The starting design was an antibody Fv that held its target, a DUF1934 domain-containing protein from Bacillus, mainly through its heavy-chain loops. All structures and outcomes here were computed, not measured.

Target: MMKNGVPVQIHVHNVIQQGDDQNVIEFWTTGYYSTKDGATYIQYEEEHDFGHVKSLLKWTENELYIMRSGAVKMRQRFIEQQQTISNYETQYGTFRLATLTKSLGISTNQTDNRGTLKVHYDLNIGEEKHVHTLTIEYKEEQS

Starting design: VH: DVQLQESGPGLVKPSQSLSLTCTVTGYFTPLLSVWNWIRQFPGNKLEWMGYIIGKKYQGYNPSLKSRISITRDTSKNQFFLQLNSVTTEDTATYYCAITGFYFEYWGQGTLVTVSA VL: DIVLTQSPTIMSVSPGEKVTLTCSASSSVSEGSHYWYQQKPGSSPKVWIYSTSNLASGVPARFSGSGSGTSYSLTISSMEAEDAASYFCLQHYGKIMTFGGGTKLELK

This is the structural model for those sequences.
Amino acid sequence: MMKNGVPVQIHVHNVIQQGDDQNVIEFWTTGYYSTKDGATYIQYEEEHDFGHVKSLLKWTENELYIMRSGAVKMRQRFIEQQQTISNYETQYGTFRLATLTKSLGISTNQTDNRGTLKVHYDLNIGEEKHVHTLTIEYKEEQS
Amino acid sequence: DVQLQESGPGLVKPSQSLSLTCTVTGYFTPLLSVWNWIRQFPGNKLEWMGYIIGKKYQGYNPSLKSRISITRDTSKNQFFLQLNSVTTEDTATYYCAITGFYFEYWGQGTLVTVSA
Amino acid sequence: DIVLTQSPTIMSVSPGEKVTLTCSASSSVSEGSHYWYQQKPGSSPKVWIYSTSNLASGVPARFSGSGSGTSYSLTISSMEAEDAASYFCLQHYGKIMTFGGGTKLELK
């Protein structure tokens, strides 16, 4: 699938609030963009102290999946104004994630193979609440 | 920048409880992280003591299970070690550490001496 | 409970020599849950090798890890002065993590 995808530059920006504290996770990477059967896909890989993590984003008109594999395994589903339940598999066990999607904005330009995903959501795990504002931008790599 | 700092009494008397706080700044997880206490004895042996995930999911070293409690205050980015009924064999450098989705961070360690 | 045995406790090695550190488990565990840590004097431990054979970020390519079942090793292809440190193996199984006793690697 991604072997035949369009190379893209990817910018990930995530503002995370927990209690009174706020932090920003931000990075630039490269990956692949493709479309199949009415869904759009972005895949990228990350290097971490624990190993490779492959991230795959899949979206349609009104829902987004974020799937991670490698050091951990998860599948997180975002549907605007709805709570979804997913499993987060780790070497310490499997944990339930409750994701409440407050807003989901998708702005794409298929002519230029670029777009922006914006997701504002609450994440509940182990009675702990995290508030995320996630922005992912992609643009066809010029080579 | 992520910083972890252990704090608490450096001297504890036998049969009392050892209580330590780990204060964390600059760390937020997009997902779940594992909040650990580890100690290192004179002679350099390391012992993993236990962890907490979220607010209520603990894993403890069986050798310590009757005496250890790990708790977390997510509103202040702090987590705590309590070790009851200490003896001189509990003299060690105590570290806190966070094992996250992307990173593993350790504090600098704090020496706790158990002596009469 | 699983016991991890590291031998020798102290190893002195000349620059340029190949180093092999061993870690033996009292029973077989998943190799995907085996780790090595490096610790230099005055510093906290750092993860060095994860999941048996994967180098942590910033670890020089002269390091490698291998093993399965009850036998694991860390190898340095050519000893450098900066490699002098204590090395600990760790096994994760269920809710339990266990360290080995450590090997202090010294430059001769």
């Amino acid at each position: 699938m991604m072997k035949n995808g369009v190379p893209v530059q990817i910018h990930v920006h995530n503002v995370i609030q927990q209690g009174d504290d706020q932090n920003v996770i931000e990075f630039w990477t490269t990956g692949y963009y493709s479309t199949k059967d009415g869904a759009t896909y972005i895949q990228y890989e990350e290097e971490h102290d624990f190993g490779h993590v492959k991230s795959l984003l899949k979206w349609t008109e009104n829902e987004l999946y974020i799937m991670r594999s490698g050091a951990v395994k998860m599948r997180q589903r975002f549907i605007e104004q709805q709570q979804t339940i997913s499993n987060y598999e780790t070497q310490y066990g499997t944990f339930r994630l409750a994701t409440l999607t407050k807003s989901l904005g998708i702005s794409t330009n298929q002519t230029d193979n670029r777009g922006t995903l914006k997701v504002h959501y609450d994440l509940n795990i182990g009675e702990e609440k995290h508030v995320h504002t996630l922005t992912i931008e992609y643009k066809e790599e010029q080579s | 920048d992520v910083q972890l700092q252990e704090s608490g009494p450096g001297l504890v008397k036998p049969s009392q409880s050892l209580s330590l706080t780990c204060t964390v700044t600059g760390y937020f997880t997009p997902l779940l992280s594992v909040w650990n206490w580890i100690r290192q004895f004179p002679g350099n042996k390391l012992e993993w003591m236990g962890y907490i995930i979220g607010k209520k999911y603990q894993g403890y070293n069986p050798s310590l299970k009757s005496r250890i409690s790990i708790t977390r205050d997510t509103s202040k980015n702090q987590f705590f070690l309590q070790l009851n009924s200490v003896t001189t064999e509990d003299t060690a450098t105590y570290y806190c550490a966070i094992t996250g989705f992307y990173f593993e961070y350790w504090g600098q360690g704090t020496l706790v001496t158990v002596s009469a | 409970d699983i016991v991890l045995t590291q031998s020798p406790t102290i190893m002195s090695v000349s620059p340029g020599e190949k180093v092999t550190l061993t870690c033996s488990a009292s029973s077989s565990v998943s190799e995907g849950s085996h780790y090595w840590y490096q610790q230099k004097p005055g510093s906290s431990p750092k993860v060095w090798i994860y999941s048996t054979s994967n180098l942590a970020s910033g670890v020089p390519a002269r390091f490698s890890g291998s093993g399965s079942g009850t036998s694991y090793s860390l190898t340095i292809s050519s000893m450098e002065a900066e490699d002098a440190a204590s090395y600990f193996c760790l096994q994760h199984y269920g809710k339990i993590m266990t360290f080995g006793g450590g090997t202090k690697l010294e430059l001769k």

Residues are numbered sequentially along each chain, not by an antibody scheme. Heavy CDR-H1 and CDR-H2 covered a hydrophobic patch comprising target Met74, Tyr88, Tyr92, Phe95 and Ile125. CDR-H3 lay against the target loop around Phe50, while the light chain met that loop and target Gln91.

The first trial put leucine in place of heavy Phe101, glutamine in place of light Tyr50 and aspartate in place of light His92, and the predicted interface became weaker. The original rings had touched target Tyr88, Phe50 and Gln91, respectively. The variant could not be placed reliably, leaving the cause unresolved.

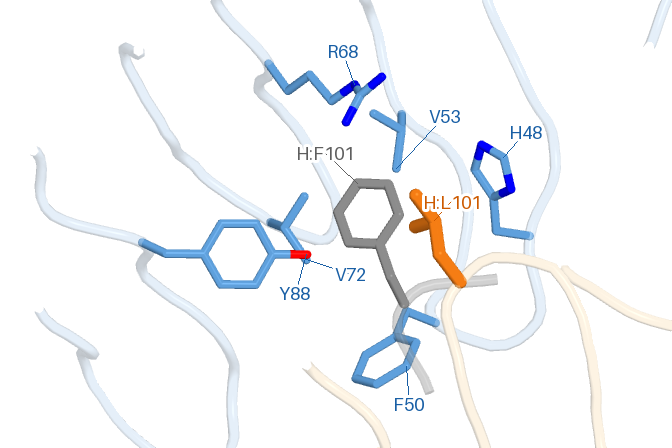
Leucine in place of heavy Phe101 near target Val53, Arg68 and Tyr88, with the old side chain gray, the new orange and the target blue. Each close-up shows one of several predicted models, with close polar atoms joined by dashes; the description keeps to bonds found in a majority of the models.

Given isoleucine in place of heavy Leu31, aspartate in place of light His92 and lysine in place of light Gly94, the binder was expected to bind worse. No trustworthy pose emerged. Light His92 had hydrogen-bonded to target Gln91, and its loss in both trials made it a suspect, though never in isolation.

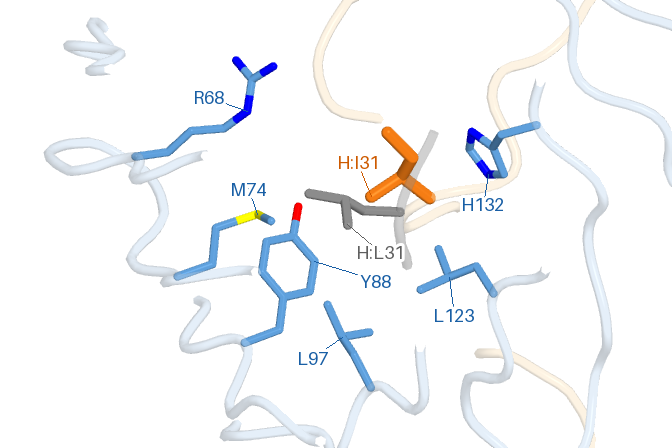
Isoleucine in place of heavy Leu31 near target Met74 and Tyr88.

Tyrosine in place of heavy Phe28 had little predicted effect. The phenylalanine had rested on target Gln18, but the variant's pose was too uncertain to show what the added hydroxyl did.

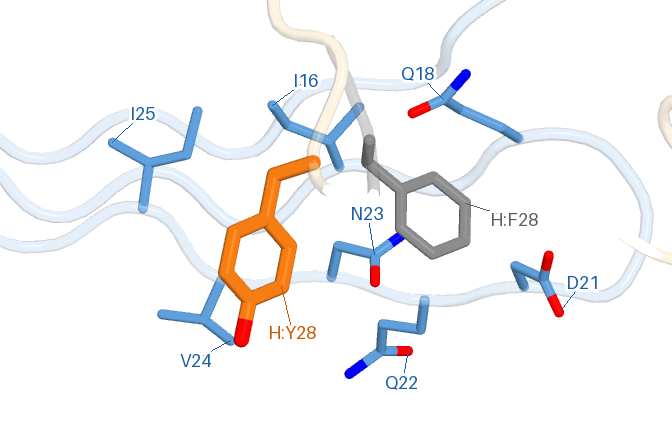
Tyrosine in place of heavy Phe28 near target Gln18 and Asn23.

Asparagine in place of heavy Tyr27, isoleucine in place of heavy Leu32 and arginine in place of heavy Tyr51 made the binder presumably inferior to the starting design. Heavy Leu32 had contacted target Tyr88, Phe95 and Ile125, and heavy Tyr51 target Tyr92. A changed shape or new charge may have disturbed this patch, but no dependable pose was available to check.

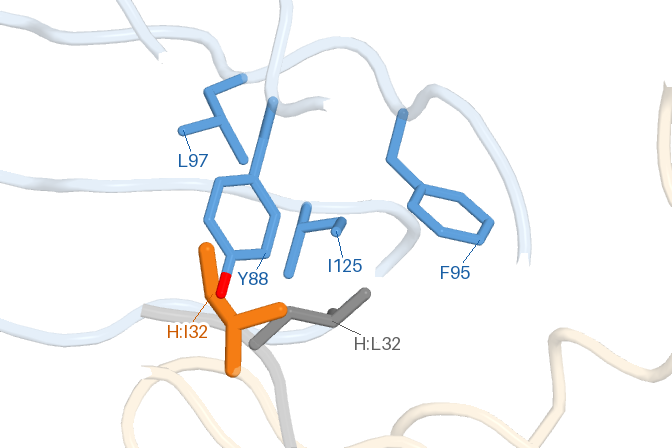
Isoleucine in place of heavy Leu32 near target Tyr88, Phe95 and Ile125.

For serine in place of heavy Phe28, glutamate in place of heavy Lys56 and alanine in place of light His92, the computed consequence was a loss in binding. The pose was again uncertain. Glutamate could repel target Glu127, the lysine's salt-bridge partner, and alanine could not keep the histidine's hydrogen bond.

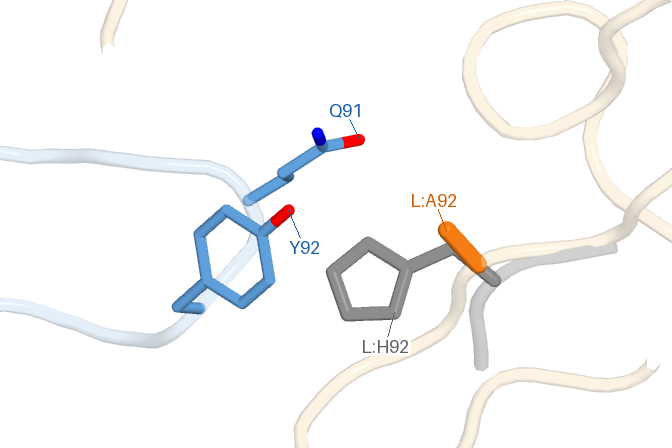
Alanine in place of light His92, overlaid on the earlier pose beside target Gln91 and Tyr92.

With leucine in place of heavy Gly54, the modelled complex became far more stable. Glycine had only grazed target Gly126 and Glu128, whereas leucine settled against target Phe95, Ile125 and Glu128, probably filling vacant space at the hydrophobic patch. Heavy Phe101 also shifted toward target Thr90 and Tyr92. This mutation was carried forward.

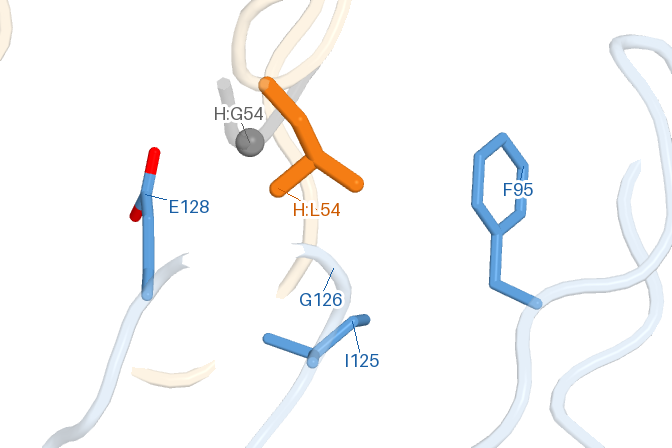
Leucine in place of heavy Gly54 beside target Phe95, Ile125 and Glu128.

Under valine in place of heavy Ile53, the predicted interface weakened. Isoleucine had spanned target Tyr92 and Phe95; valine, one carbon smaller, reached only Phe95, suggesting that the extra reach mattered.

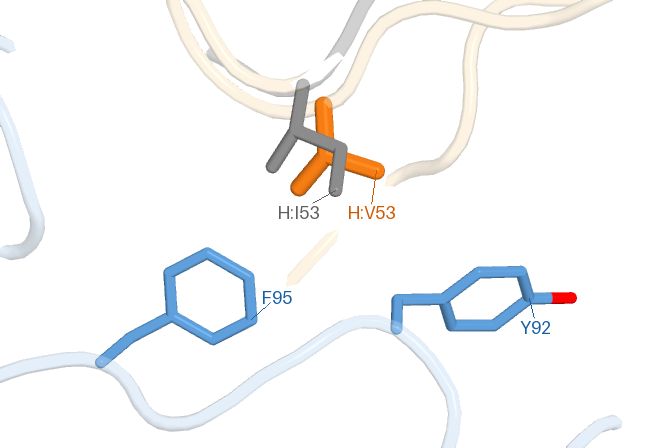
Valine in place of heavy Ile53 beside target Tyr92 and Phe95.

With isoleucine in place of heavy Leu31, aspartate in place of heavy Gly100 and isoleucine in place of heavy Phe101, the binder was predicted to bind better. Heavy Ile31 exchanged target Met74 for Tyr88, Leu97 and Leu123, a nonpolar cluster suited to a branched side chain. Heavy Asp100 merely brushed target Phe50, and heavy Ile101 kept only target Val72 of the ring's partners. All three were retained, although their contributions could not be separated.

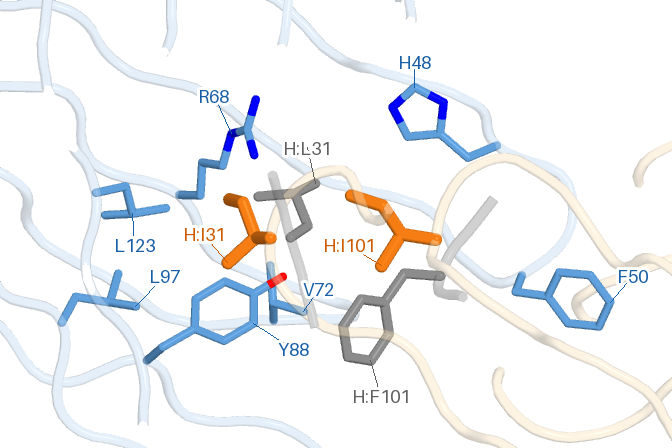
Isoleucines in place of heavy Phe101 and Leu31 near target Val72, Tyr88 and Leu123, with the old binder overlaid on the new pose.

Valine in place of heavy Tyr51, tryptophan in place of heavy Tyr57 and tyrosine in place of light His92 were together strongly unfavorable in the prediction. Both heavy positions lost their hold, on target Tyr92 and Phe95 respectively. Light Tyr92 still touched target Gln91 and Tyr92 but lacked the histidine's hydrogen bond.

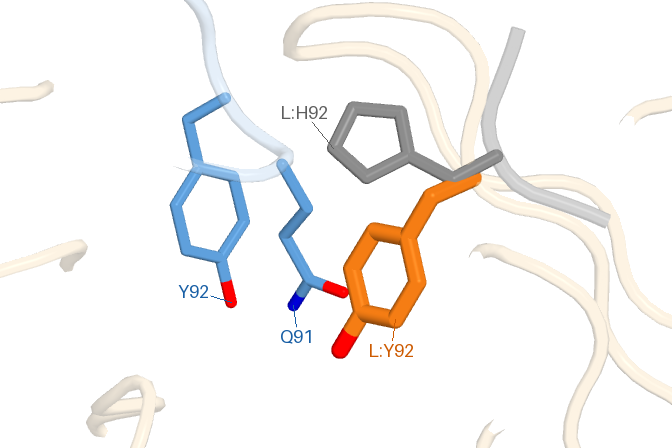
Tyrosine in place of light His92 beside target Gln91 and Tyr92, with the old binder overlaid on the new pose.

Phenylalanine in place of heavy Ile53 left predicted binding far inferior to that of the best design so far. The ring still met target Tyr92 and Phe95, but heavy Leu32 lost target Phe95 and Ile125, perhaps through crowding. With valine apparently too small, this site seemed to require a closely matched size.

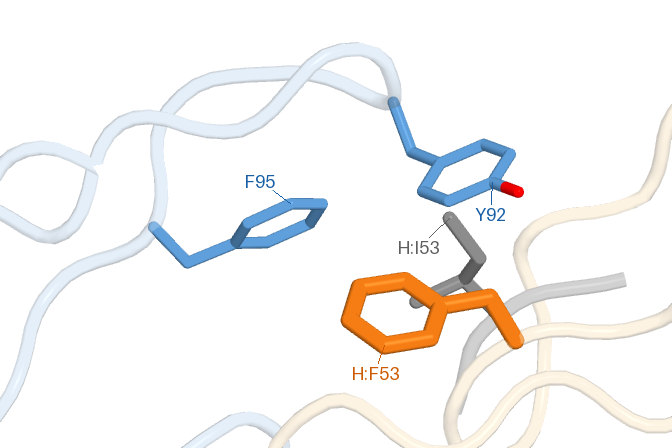
Phenylalanine in place of heavy Ile53 beside target Tyr92 and Phe95.

Serine in place of heavy Phe28, tyrosine in place of heavy Lys56 and arginine in place of light Lys95 brought a computed gain in binding. Like the phenylalanine, serine lay against target Ile16 and Asn23, but it added hydrogen bonds to the Ile16 backbone and, through its own backbone, to Asn23. Heavy Lys56 had by then no steady partner, the tyrosine only skimmed target Glu127, and light position 95 stayed out of contact. Serine was thus the plausible, unproven contributor, and all three were kept.

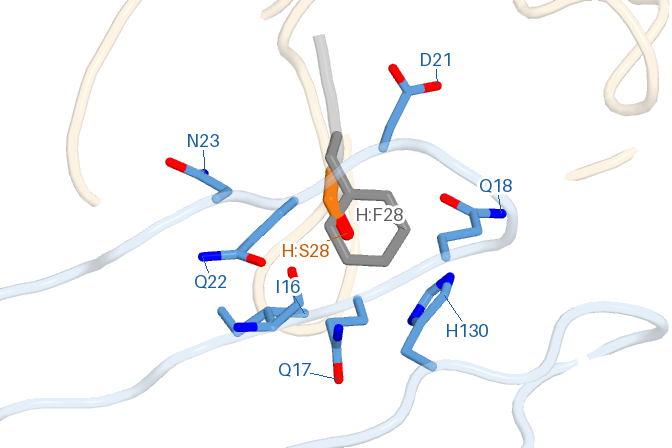
Serine in place of heavy Phe28 near target Ile16, Gln22 and Asn23.

Once the binder acquired leucine in place of heavy Val34, glutamate in place of heavy Asp100 and phenylalanine in place of light Tyr50, the modelled complex was less stable. The pose shifted: leucine added target Phe50 to its contact with target Tyr92, while glutamate found no partner. Light Tyr50 had lined target His48 through Gly51 and hydrogen-bonded to the His48 backbone. Phenylalanine, lacking the hydroxyl, kept none of this.

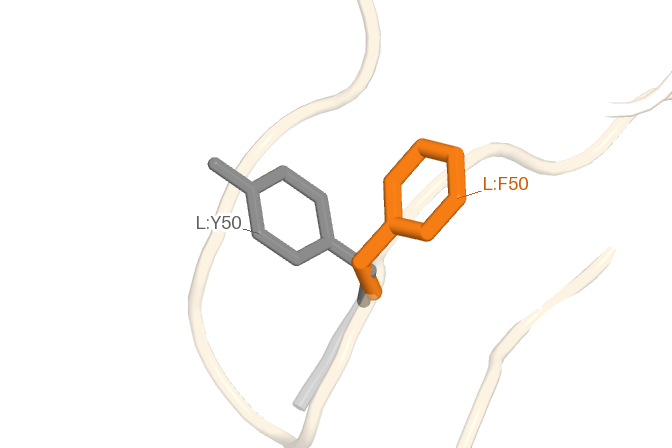
Phenylalanine in place of light Tyr50, with the old binder overlaid on the new pose and no target residue near enough to draw.

Under asparagine in place of heavy Tyr27, lysine in place of heavy Ile31 and leucine in place of heavy Tyr57, the predicted interface became much weaker. No credible pose was obtained. Lysine would have brought a charge among target Met74, Tyr88 and Leu123, and leucine removed a ring from target Phe95; either could have been costly.

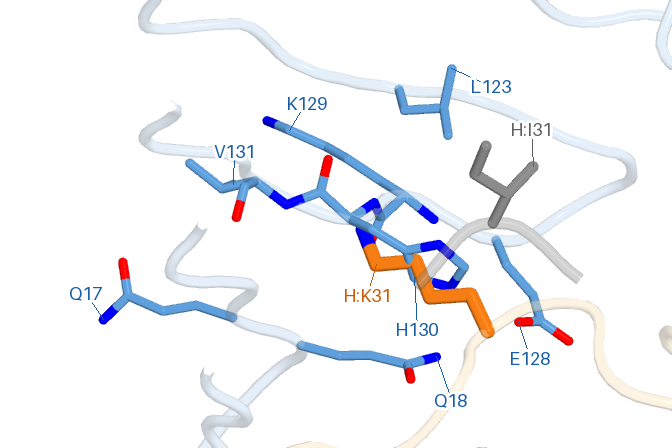
Lysine in place of heavy Ile31, overlaid on the earlier pose near target Leu123, Glu128 and His130.

Given lysine in place of heavy Pro30, histidine in place of heavy Lys55 and tyrosine in place of heavy Asp100, the binder was expected to bind far worse. Proline had touched target Ile16 and made a backbone hydrogen bond to target His132. Both contacts vanished as the pose moved, possibly because proline had shaped the loop. Histidine traded a salt bridge with target Glu127 for a hydrogen bond, and tyrosine made no lasting contact.

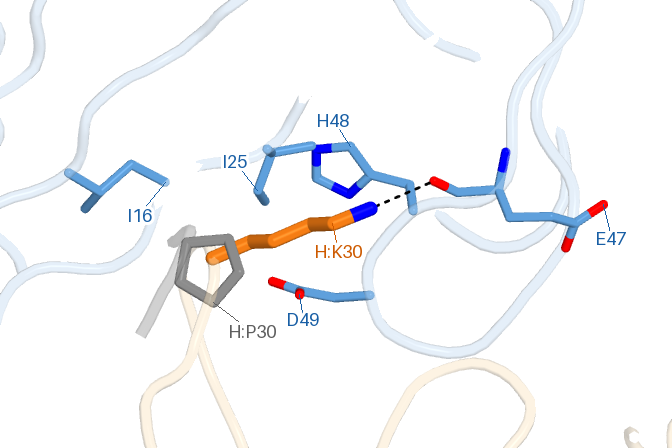
Lysine in place of heavy Pro30 near target Ile16, His48 and Asp49.

Isoleucine in place of heavy Thr29, phenylalanine in place of heavy Ile101 and lysine in place of light Met97 were computed to be unfavorable. Heavy Ile29 kept target His130, heavy Phe101 gained target His48, Gly51 and Val53, and light Lys97 added a hydrogen bond to target Tyr92. These contacts did not explain the result, although heavy Ile31 lost target Met74 and heavy Leu54 lost target Glu128.

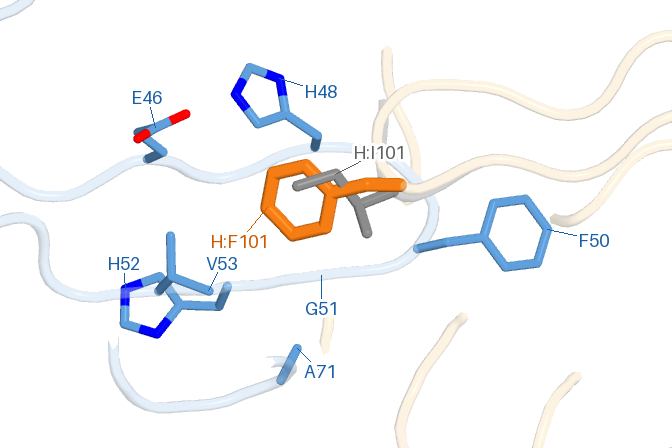
Phenylalanine in place of heavy Ile101 near target His48, Phe50 and Val53.

Asparagine in place of heavy Ser28, tyrosine in place of heavy Ile101 and tryptophan in place of light Met97 made the binder's predicted affinity far inferior to that of the best design so far. Asparagine bonded to the backbone of target Asp21 instead of Ile16. Tyrosine gained a hydrogen bond to target Glu46 but lost the backbone bond to target Phe50. Tryptophan stayed on target Tyr92, which light His92 no longer touched. Larger side chains may have displaced better-fitting contacts.

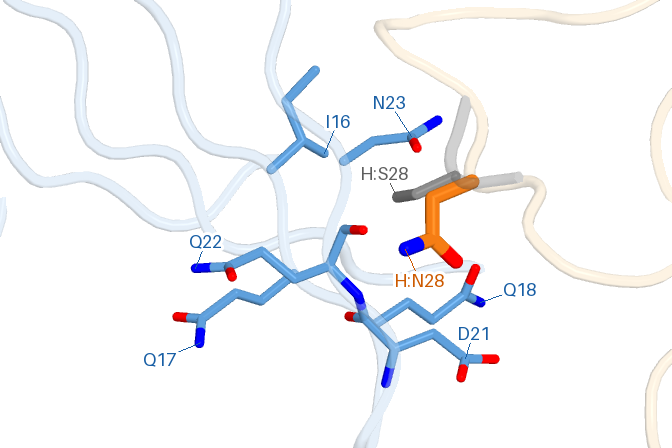
Asparagine in place of heavy Ser28 near target Ile16, Asp21 and Asn23.

The best design overall came from the eleventh trial. It carried heavy Ser28, Ile31, Leu54, Tyr56, Asp100 and Ile101 with light Arg95, had a confidently modelled interface, and was predicted to bind far better than the starting design.

Final design: VH: DVQLQESGPGLVKPSQSLSLTCTVTGYSTPILSVWNWIRQFPGNKLEWMGYIILKYYQGYNPSLKSRISITRDTSKNQFFLQLNSVTTEDTATYYCAITDIYFEYWGQGTLVTVSA VL: DIVLTQSPTIMSVSPGEKVTLTCSASSSVSEGSHYWYQQKPGSSPKVWIYSTSNLASGVPARFSGSGSGTSYSLTISSMEAEDAASYFCLQHYGRIMTFGGGTKLELK

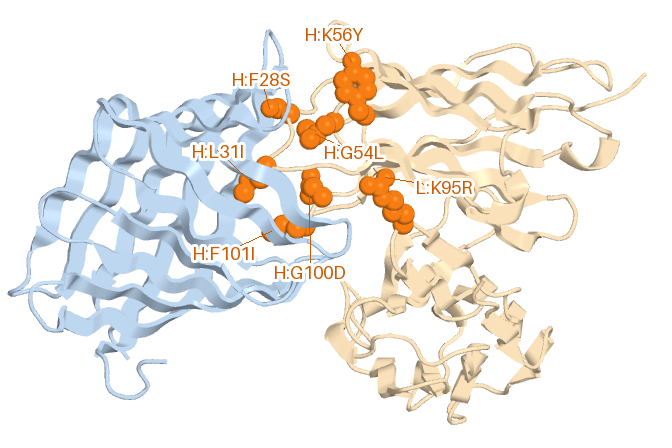
The whole final complex, with the target pale blue, the binder pale orange and the mutated side chains as orange spheres.

Against this target, the predictions favored closely fitted aliphatic side chains on the hydrophobic patch. The clearest evidence supported leucine at heavy 54, against target Phe95 and Ile125, and isoleucine at heavy 53, against target Tyr92 and Phe95. Combined mutations suggested keeping heavy Ile31 and Leu32 near target Tyr88, with heavy Tyr51 and Tyr57 flanking the patch.

Around it, the favored design used hydrogen bonds: a small heavy Ser28 at target Ile16, the heavy Pro30 backbone at target His132, light Tyr50 and the heavy Ile101 backbone at the target Phe50 loop, and light His92 at target Gln91. Heavy Lys55 and Arg72 paired with target Glu127 and Glu128. The predictions argued against valine or phenylalanine at heavy 53 and, more tentatively, against charge in the hydrophobic patch, replacing heavy Pro30, light Tyr50 or light His92, and adding bulk merely to gain contacts.